Q: The target is a LysR family transcriptional regulator from Gammaproteobacteria, possibly a single domain of it: MNLTIRQFRAFLAVADLRSFTAASKYLCITQGAVSGLINEMESQMEVSLFDRTSRVVKLSPDGEKFLPAAMRVVEEFQRAENYARDLKEIKKSLVRVVGAPQPIDRKSV

The starting binder is a nanobody, numbered sequentially along its chain: EVQLVESGGGVVQPGGSLRLSCAASGSLSRARFMAWYRQAPGKQRELVALITGDGSTLSADSVKGRFTISRVNAKDTVYLQMNSLRPEDTALYYCYMFNYKDGRFNFYWGQGTLVTVSS

This is the structural model for those sequences.
């Protein structure tokens, strides 16, 4: 199984907006791309995440159970991205303070 | 800056009831998912109940039939009615809200309100 962050984002957007078209607008990709991401996700999991038997898209029972996990994945991924940006800014700030030595040789051997 | 403010926690006897509430301050622009999580001492934070923008709900098995989540969309406010409280429901309860804004997912957590169920 090889689920991707793009699939998780597509799942959350469709689950909340109850529309593949609305989700595609929020994600800035085509409706067909959203549908493809969801179909591939469902295929790999071997479950249906959405009930498509009515005109209104809604979560299936398995989709409802999966929703909290998907929310955690996307939130933690975003936290990791924020941390990566903070590391970049720390490196920039350290470079700008060049010449401020910080000897931490408490055990020089 | 958006802040979530919980209220309604307290000390209650087993079998009692409490109603938690949580409101967003600032501009959330229609939170999509709203939820309550809880964390007991020494345990991982767990989902208690979640409600979608259209009112569909999901609850942990341990609280089904006892807790009811609800929301007021116009005020970005979520409630948790807790009935038939048990000692194992003692925890710090966190409000959670989620929206899409500017092509990004935004996740908001409150600081928590303490619920203590003691005999």
């Amino acid at each position: 199984m090889n689920l991707t962050i793009r699939q998780f984002r597509a799942f959350l957007a469709v689950a909340d907006l109850r529309s593949f078209t609305a989700a595609s607008k929020y994600l800035c990709i085509t409706q067909g791309a959203v549908s493809g991401l969801i179909n591939e996700m469902e295929s790999q999991m071997e479950v249906s995440l959405f009930d498509r038997t009515s005109r209104v898209v809604k979560l299936s029972p398995d989709g409802e159970k999966f929703l909290p996990a998907a929310m955690r994945v996307v939130e933690e991924f975003q936290r990791a991205e924020n941390y990566a940006r903070d590391l970049k800014e720390i490196k920039k700030s350290l470079v700008r303070v060049v010449g401020a030595p910080q000897p931490i040789d408490r055990k020089s051997v | 800056e958006v802040q979530l403010v919980e209220s309604g926690g307290g000390v209650v006897q087993p079998g009692g009831s409490l109603r938690l509430s949580c409101a967003a301050s600032g501009s959330l622009s229609r939170a999509r998912f709203m939820a309550w999580y809880r964390q007991a001492p020494g345990k991982q934070r767990e989902l208690v109940a979640l409600i979608t923008g259209d009112g569909s709900t999901l609850s942990a098995d341990s609280v089904k039939g006892r807790f009811t989540i609800s929301r007021v969309n116009a005020k970005d406010t979520v409630y948790l009615q807790m009935n038939s409280l048990r000692p194992e429901d003692t925890a710090l309860y966190y409000c959670y809200m989620f929206n899409y804004k500017d092509g990004r997912f935004n996740f908001y957590w409150g600081q928590g309100t303490l619920v203590t169920v003691s005999s």

A: Every structure and outcome here comes from computer prediction, not from measurement.

Q: My colleague expects D54G, in CDR2, to weaken binding. Do the predictions agree?

A: No, predicted binding is comparable. The binder's Asp54 forms a salt bridge with Arg18 in a target loop, whereas glycine only grazes Arg18 and Asp16. That charge pair seems dispensable here. The starting design remains the template.

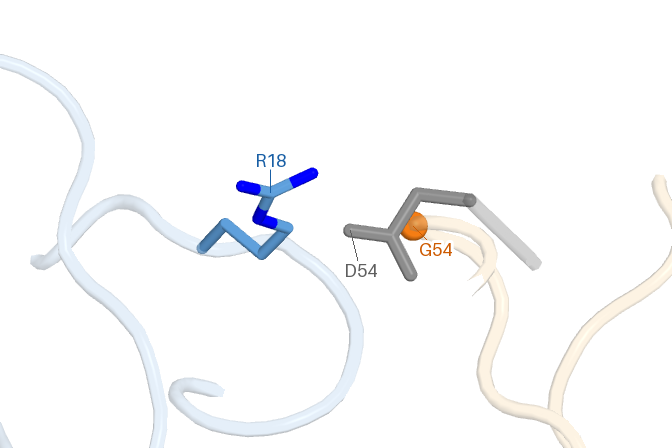
D54G beside target Arg18, with the old side chain gray, the new one orange and the target's residues blue. Dashes in these pictures mark polar contacts in a single prediction; a bond that most other predictions lack is treated as absent in the text.

Q: Which direction does binding move with G53S, next door?

A: Upward, in the prediction. Gly53 has no steady contact, while serine hydrogen-bonds to target Asp16 through both backbone and side chain. A small hydroxyl suits that acidic residue and probably anchors CDR2. Elsewhere some packing is lost, but the binder's Ala31, Tyr37 and Thr52 now meet target Tyr26, Met71 and Asp16, respectively. This variant becomes the template.

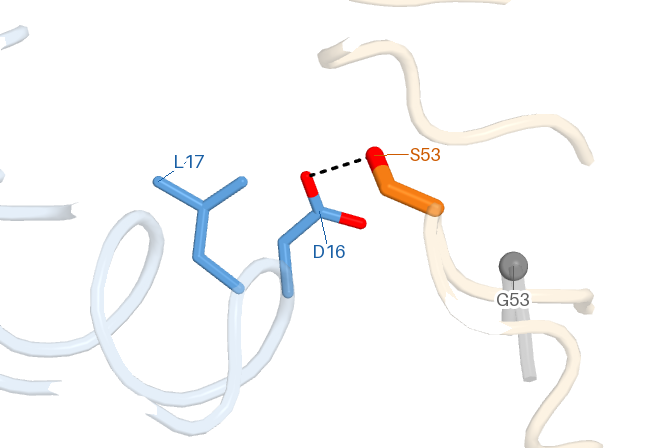
G53S with target Asp16 and Leu17.

Q: Does R104K, in CDR3, improve binding, or is it a liability?

A: It's a predicted liability. Arg104 lies near the like-charged target Arg85, and lysine keeps the positive charge while just brushing target Gln78. These contacts don't explain the drop.

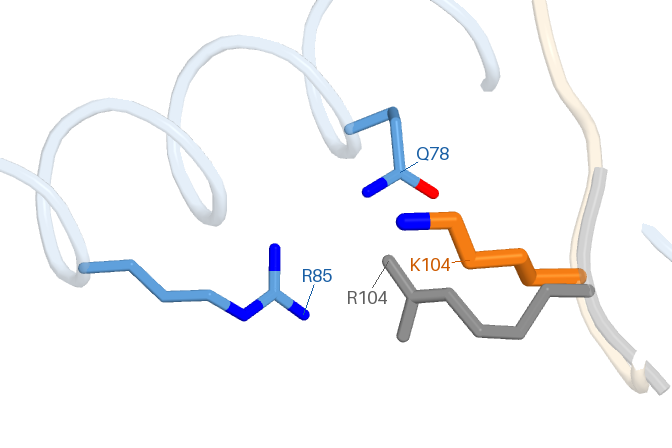
R104K with target Gln78 and Arg85.

Q: Does F107L, also in CDR3, favour binding or disfavour it?

A: The model strongly disfavours it. Phe107 lies against Val74, Glu75 and Gln78 on a target helix. Leucine keeps the last two but loses Val74, suggesting that the ring covers a hydrophobic spot the smaller side chain misses. The binder's Tyr100 also loses its hydrogen bond to target Asp16.

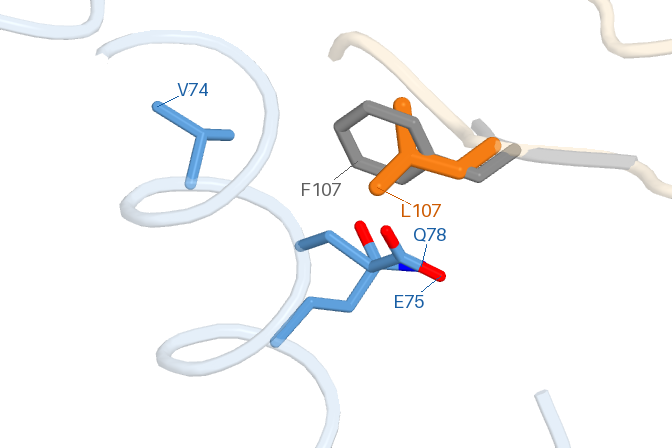
F107L with target Val74, Glu75 and Gln78.

Q: Tighter or looser after Y96M, at the base of CDR3?

A: Looser, as modelled. Tyr96 rests on target Met71, which the new methionine hardly reaches. The binder's Tyr37 loses Met71 too, though its Leu50 picks it up. Thinner cover of that hydrophobic side chain may be the cost in this template.

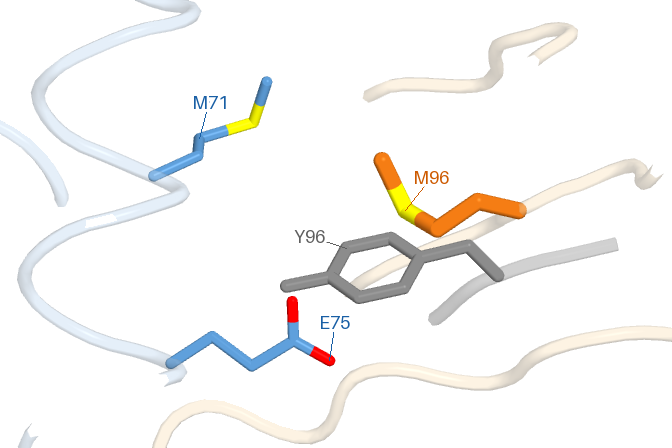
Y96M with target Met71 and Glu75.

Q: Is my colleague right that F33A, in CDR1, binds more poorly than the template?

A: Yes, by prediction. Phe33 spans target Asp16, Leu67 and Met71. Alanine keeps only Met71, and the binder shifts its pose. A methyl group is probably too small to bridge this surface.

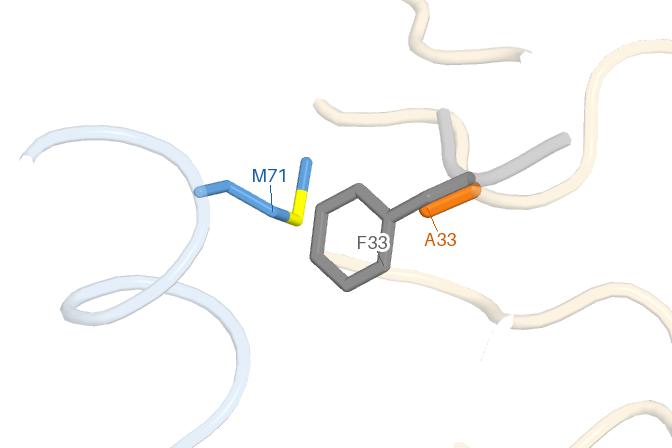
F33A with target Met71, the old binder laid onto the new pose.

Q: Which way does binding go with F107W?

A: Sharply downward, the model says. Tryptophan keeps target Glu75 and Gln78 and adds a hydrogen bond to Glu75, but like leucine it loses Val74. With both a smaller and a larger side chain failing there, phenylalanine's particular fit seems to matter.

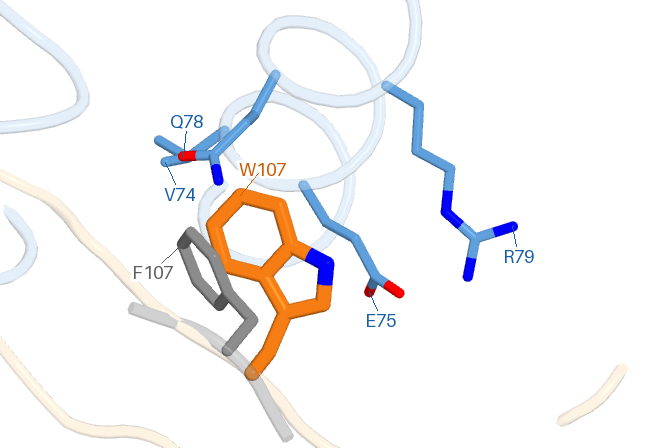
F107W with target Val74, Glu75, Gln78 and Arg79.

Q: Is A31I, in CDR1, an improvement or a liability?

A: A large liability in the prediction. Ala31 touches target Tyr26, but isoleucine finds no steady partner, and the binder's Tyr100 loses its contact with target Ala13 and its hydrogen bond to Asp16. The branched hydrophobic side chain may sit badly here and disturb CDR3.

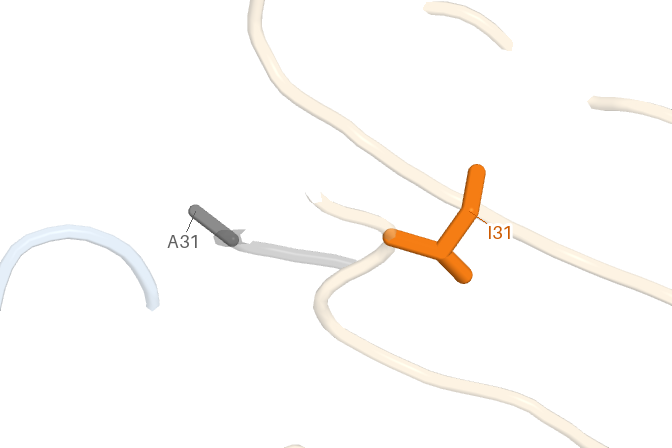
A31I, the old binder laid onto the new pose, with no target residue close enough to draw.

Q: Does A31N, at the same position, favour binding or disfavour it?

A: It favours predicted binding. Asparagine keeps alanine's contact with target Tyr26, adds a hydrogen bond to it and reaches Leu17. In CDR3, Phe98, Arg104 and Phe105 gain contacts with target Asp16, Asn82 and Ala13, respectively. An amide can pair with a polar group as isoleucine cannot, which may explain their different results. This is the new template.

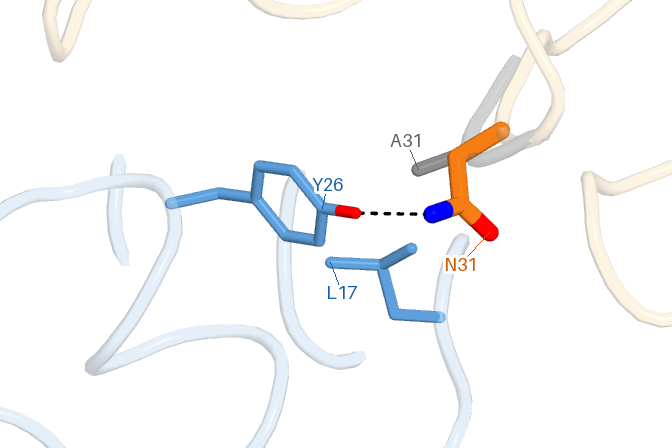
A31N with target Leu17 and Tyr26.

Q: Tighter or looser with F33I?

A: Much looser, as computed. Phe33 now lies on target Asp16 and Met71. Isoleucine touches Ala15, Asp16 and Leu67 but leaves Met71, the pose shifts, and the binder's Asn31 loses its hold on target Leu17 and Tyr26. Alanine also moved the pose, so the aromatic ring probably helps seat the binder.

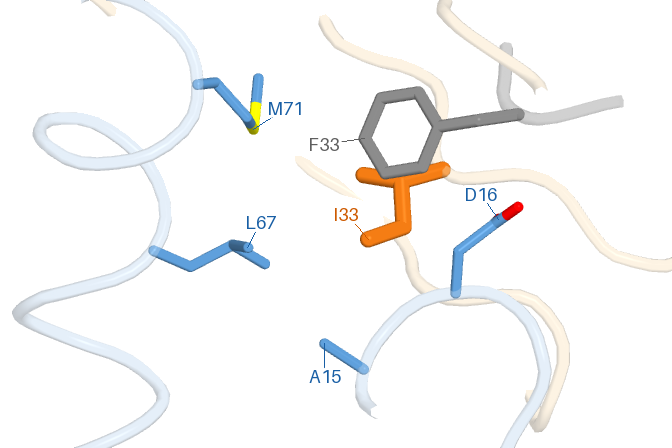
F33I with target Ala15, Asp16, Leu67 and Met71.

Q: My colleague thinks D54G/R104K/F105M binds more poorly than the template. Is that so?

A: Yes, predicted binding falls. Gly54 trades the salt bridge with target Arg18 for a backbone hydrogen bond to Asp16. Lys104 lacks arginine's hydrogen bond to target Asn82. In CDR3, Met105 keeps target Leu12, Ala13 and Gln78 and gains Tyr26, but gives up phenylalanine's contacts with Arg9, Leu27 and Val74. This variant alone can't apportion the blame.

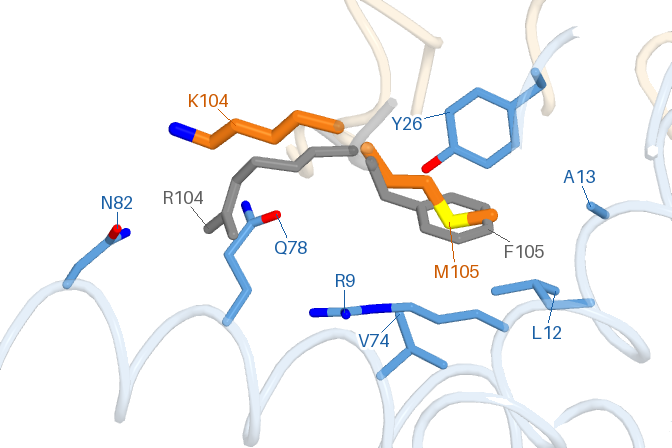
F105M and R104K with target residues including Arg9, Leu12, Tyr26, Val74 and Asn82.

Q: Where does T52L/Y96N/Y100I move binding?

A: Downward, in the model. In CDR2, Thr52 rests on target Asp16, while leucine only skims Leu59, Glu64 and Leu67. Asn96 scarcely reaches tyrosine's partner, target Met71. In CDR3, Ile100 keeps target Leu17 and Tyr26 and packs against Ala13 and Asp16, but lacks Tyr100's hydrogen bond to Asp16. The pose shifts, and no one swap can be singled out.

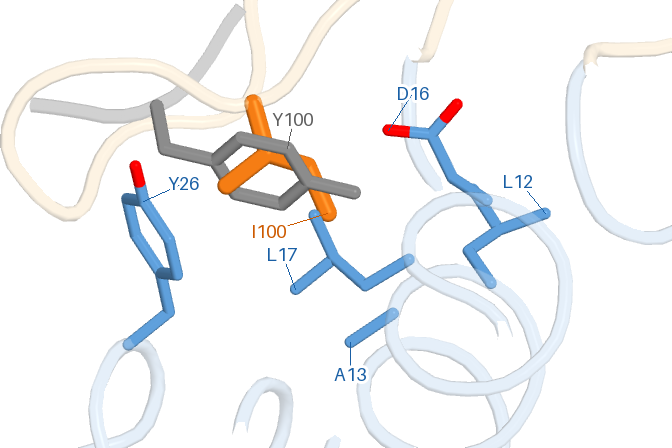
Y100I with target Leu12, Ala13, Asp16, Leu17 and Tyr26.

Q: Does F105M by itself help, or is it a liability?

A: It's a liability, by prediction. Methionine again gains target Tyr26 and loses Arg9, Leu27 and Val74, while the binder's Asn31 lets go of Tyr26. A flexible chain apparently can't replace a broad ring wedged among the target's helices. This swap could be enough to explain the earlier triple's decline.

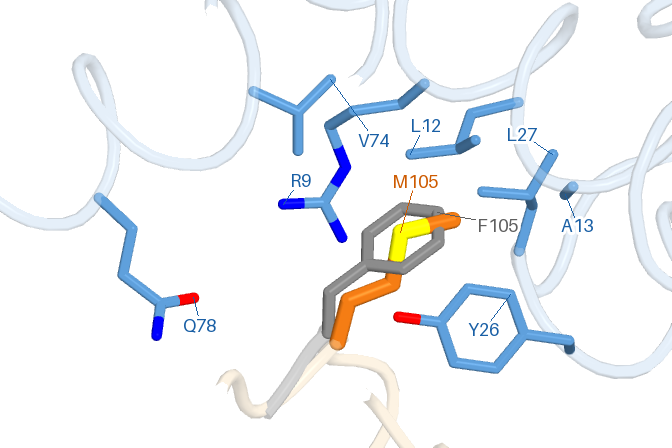
F105M with target residues including Arg9, Leu12, Tyr26, Leu27 and Val74.

Q: Is Y100I alone favoured or disfavoured?

A: Disfavoured, in the model. Isoleucine packs against target Ala13, Asp16, Leu17 and Tyr26, and a backbone hydrogen bond to Asp16 replaces the one from tyrosine's side chain. However, the binder's Asn31 loses target Leu17 and Tyr26. The cost may lie in that disturbance, since position 100 itself stays well engaged.

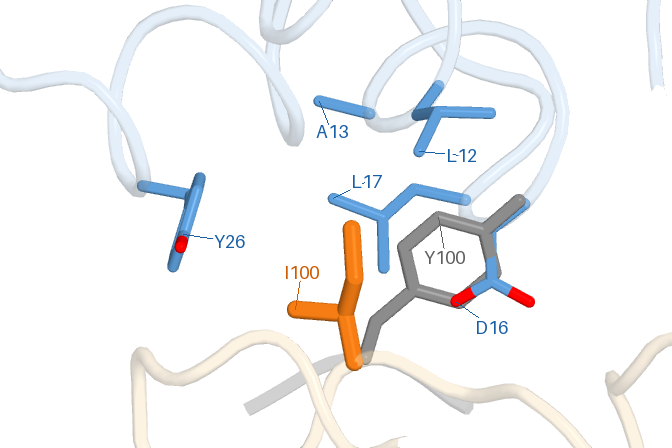
Y100I with target Leu12, Ala13, Asp16, Leu17 and Tyr26, the old binder laid onto the new pose.

Q: Tighter or looser after R32Y, in CDR1?

A: Far looser, as predicted. Arg32 has no steady contact in this template, and tyrosine merely grazes target Asp16. The binder's Asn31, Tyr37 and Thr52 lose their packing against target Tyr26, Met71 and Asp16, respectively. The ring may unsettle its neighbours, but the contacts don't explain so large a drop.

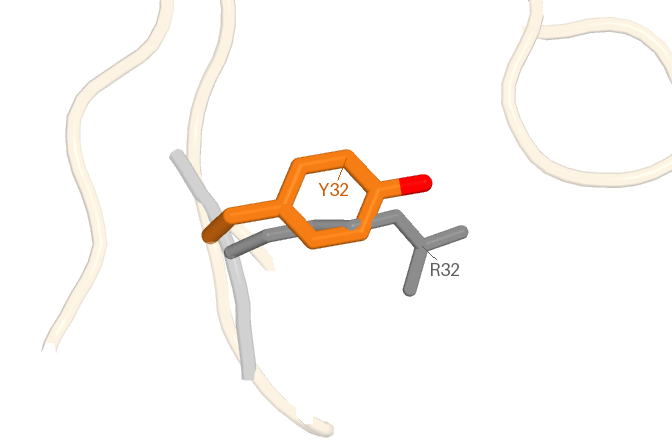
R32Y, with no target residue close enough to draw.

Q: Is it true, as my colleague thinks, that T52E/Y96M/Y100L weakens binding?

A: No, it is predicted to bind more strongly. Glu52 exchanges threonine's contact with target Asp16 for a salt bridge to Arg18. Met96 has little of tyrosine's contact with target Met71. Leu100 loses tyrosine's hydrogen bond but nestles against target Ala13, Asp16, Leu17 and Tyr26. The pose shifts, bringing the binder's Arg32 onto target Asp16 and taking its Asn31 off Leu17 and Tyr26.

The new charge pair and leucine's fit are plausible contributors, but neither is isolated, and Y96M alone was unfavourable in an earlier template. All three swaps enter the template.

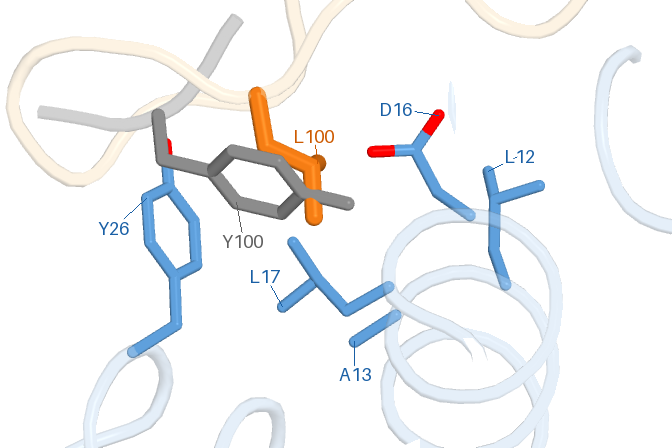
Y100L with target Leu12, Ala13, Asp16, Leu17 and Tyr26.

Q: Which direction does binding take with R32S?

A: Predicted binding stays about flat. Arg32 now hydrogen-bonds to the backbone of target Asp16 and lies against Asp16 and Arg18, while serine only brushes Asp16. Losing those contacts may be offset by removing a positive charge beside Arg18. The template is unchanged.

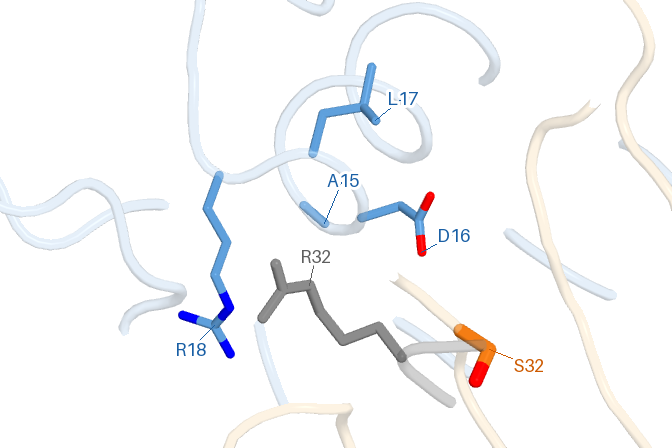
R32S with target Ala15, Asp16, Leu17 and Arg18.

Q: Which design is best overall?

A: The one carrying A31N/T52E/G53S/Y96M/Y100L. It is predicted to bind far better than the start, with a confidently modelled interface: EVQLVESGGGVVQPGGSLRLSCAASGSLSRNRFMAWYRQAPGKQRELVALIESDGSTLSADSVKGRFTISRVNAKDTVYLQMNSLRPEDTALYYCMMFNLKDGRFNFYWGQGTLVTVSS

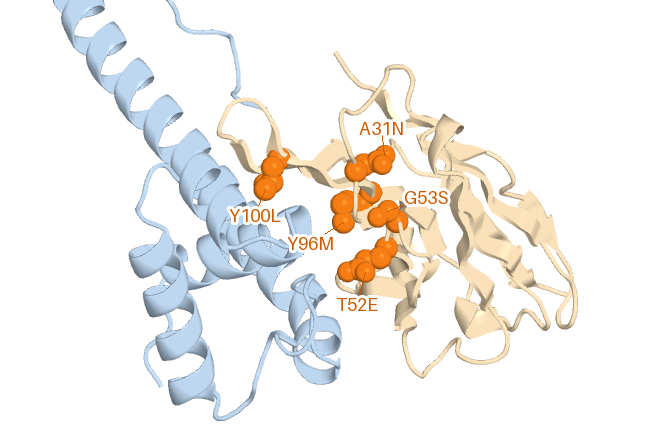
The final complex, target pale blue and binder pale orange, with side chains that differ from the start as orange spheres.

Q: What does this target want from a binder?

A: The predictions favour phenylalanines against its helices. The binder's Phe33 covers target Ala15, Asp16, Leu67 and Met71. Phe105 fits among target Arg9, Leu12, Ala13, Leu27 and Val74, and Phe107 lies on Met71, Val74 and Glu75. Every replacement tried at these positions fares worse. The binder's Leu47, Leu50, Leu58, Phe98 and Trp109 add further packing, though none was varied.

Around target Asp16, Arg18 and Tyr26, the predictions favour well-placed polar groups. Ser53 and Asn31 each help the binder on arrival, although neither keeps a steady contact in the final pose. There, the binder's Glu52 and Asp54 pair with target Arg18, and the CDR3 backbone hydrogen-bonds to target Tyr26. Binder position 100 takes tyrosine or, together with Glu52 and Met96, leucine.

The swaps to avoid, on these predictions, are isoleucine at binder positions 31 and 100, tyrosine at 32, lysine at 104, and methionine at 96 on its own. Since the pose can shift, a swap is best judged in the template that will carry it.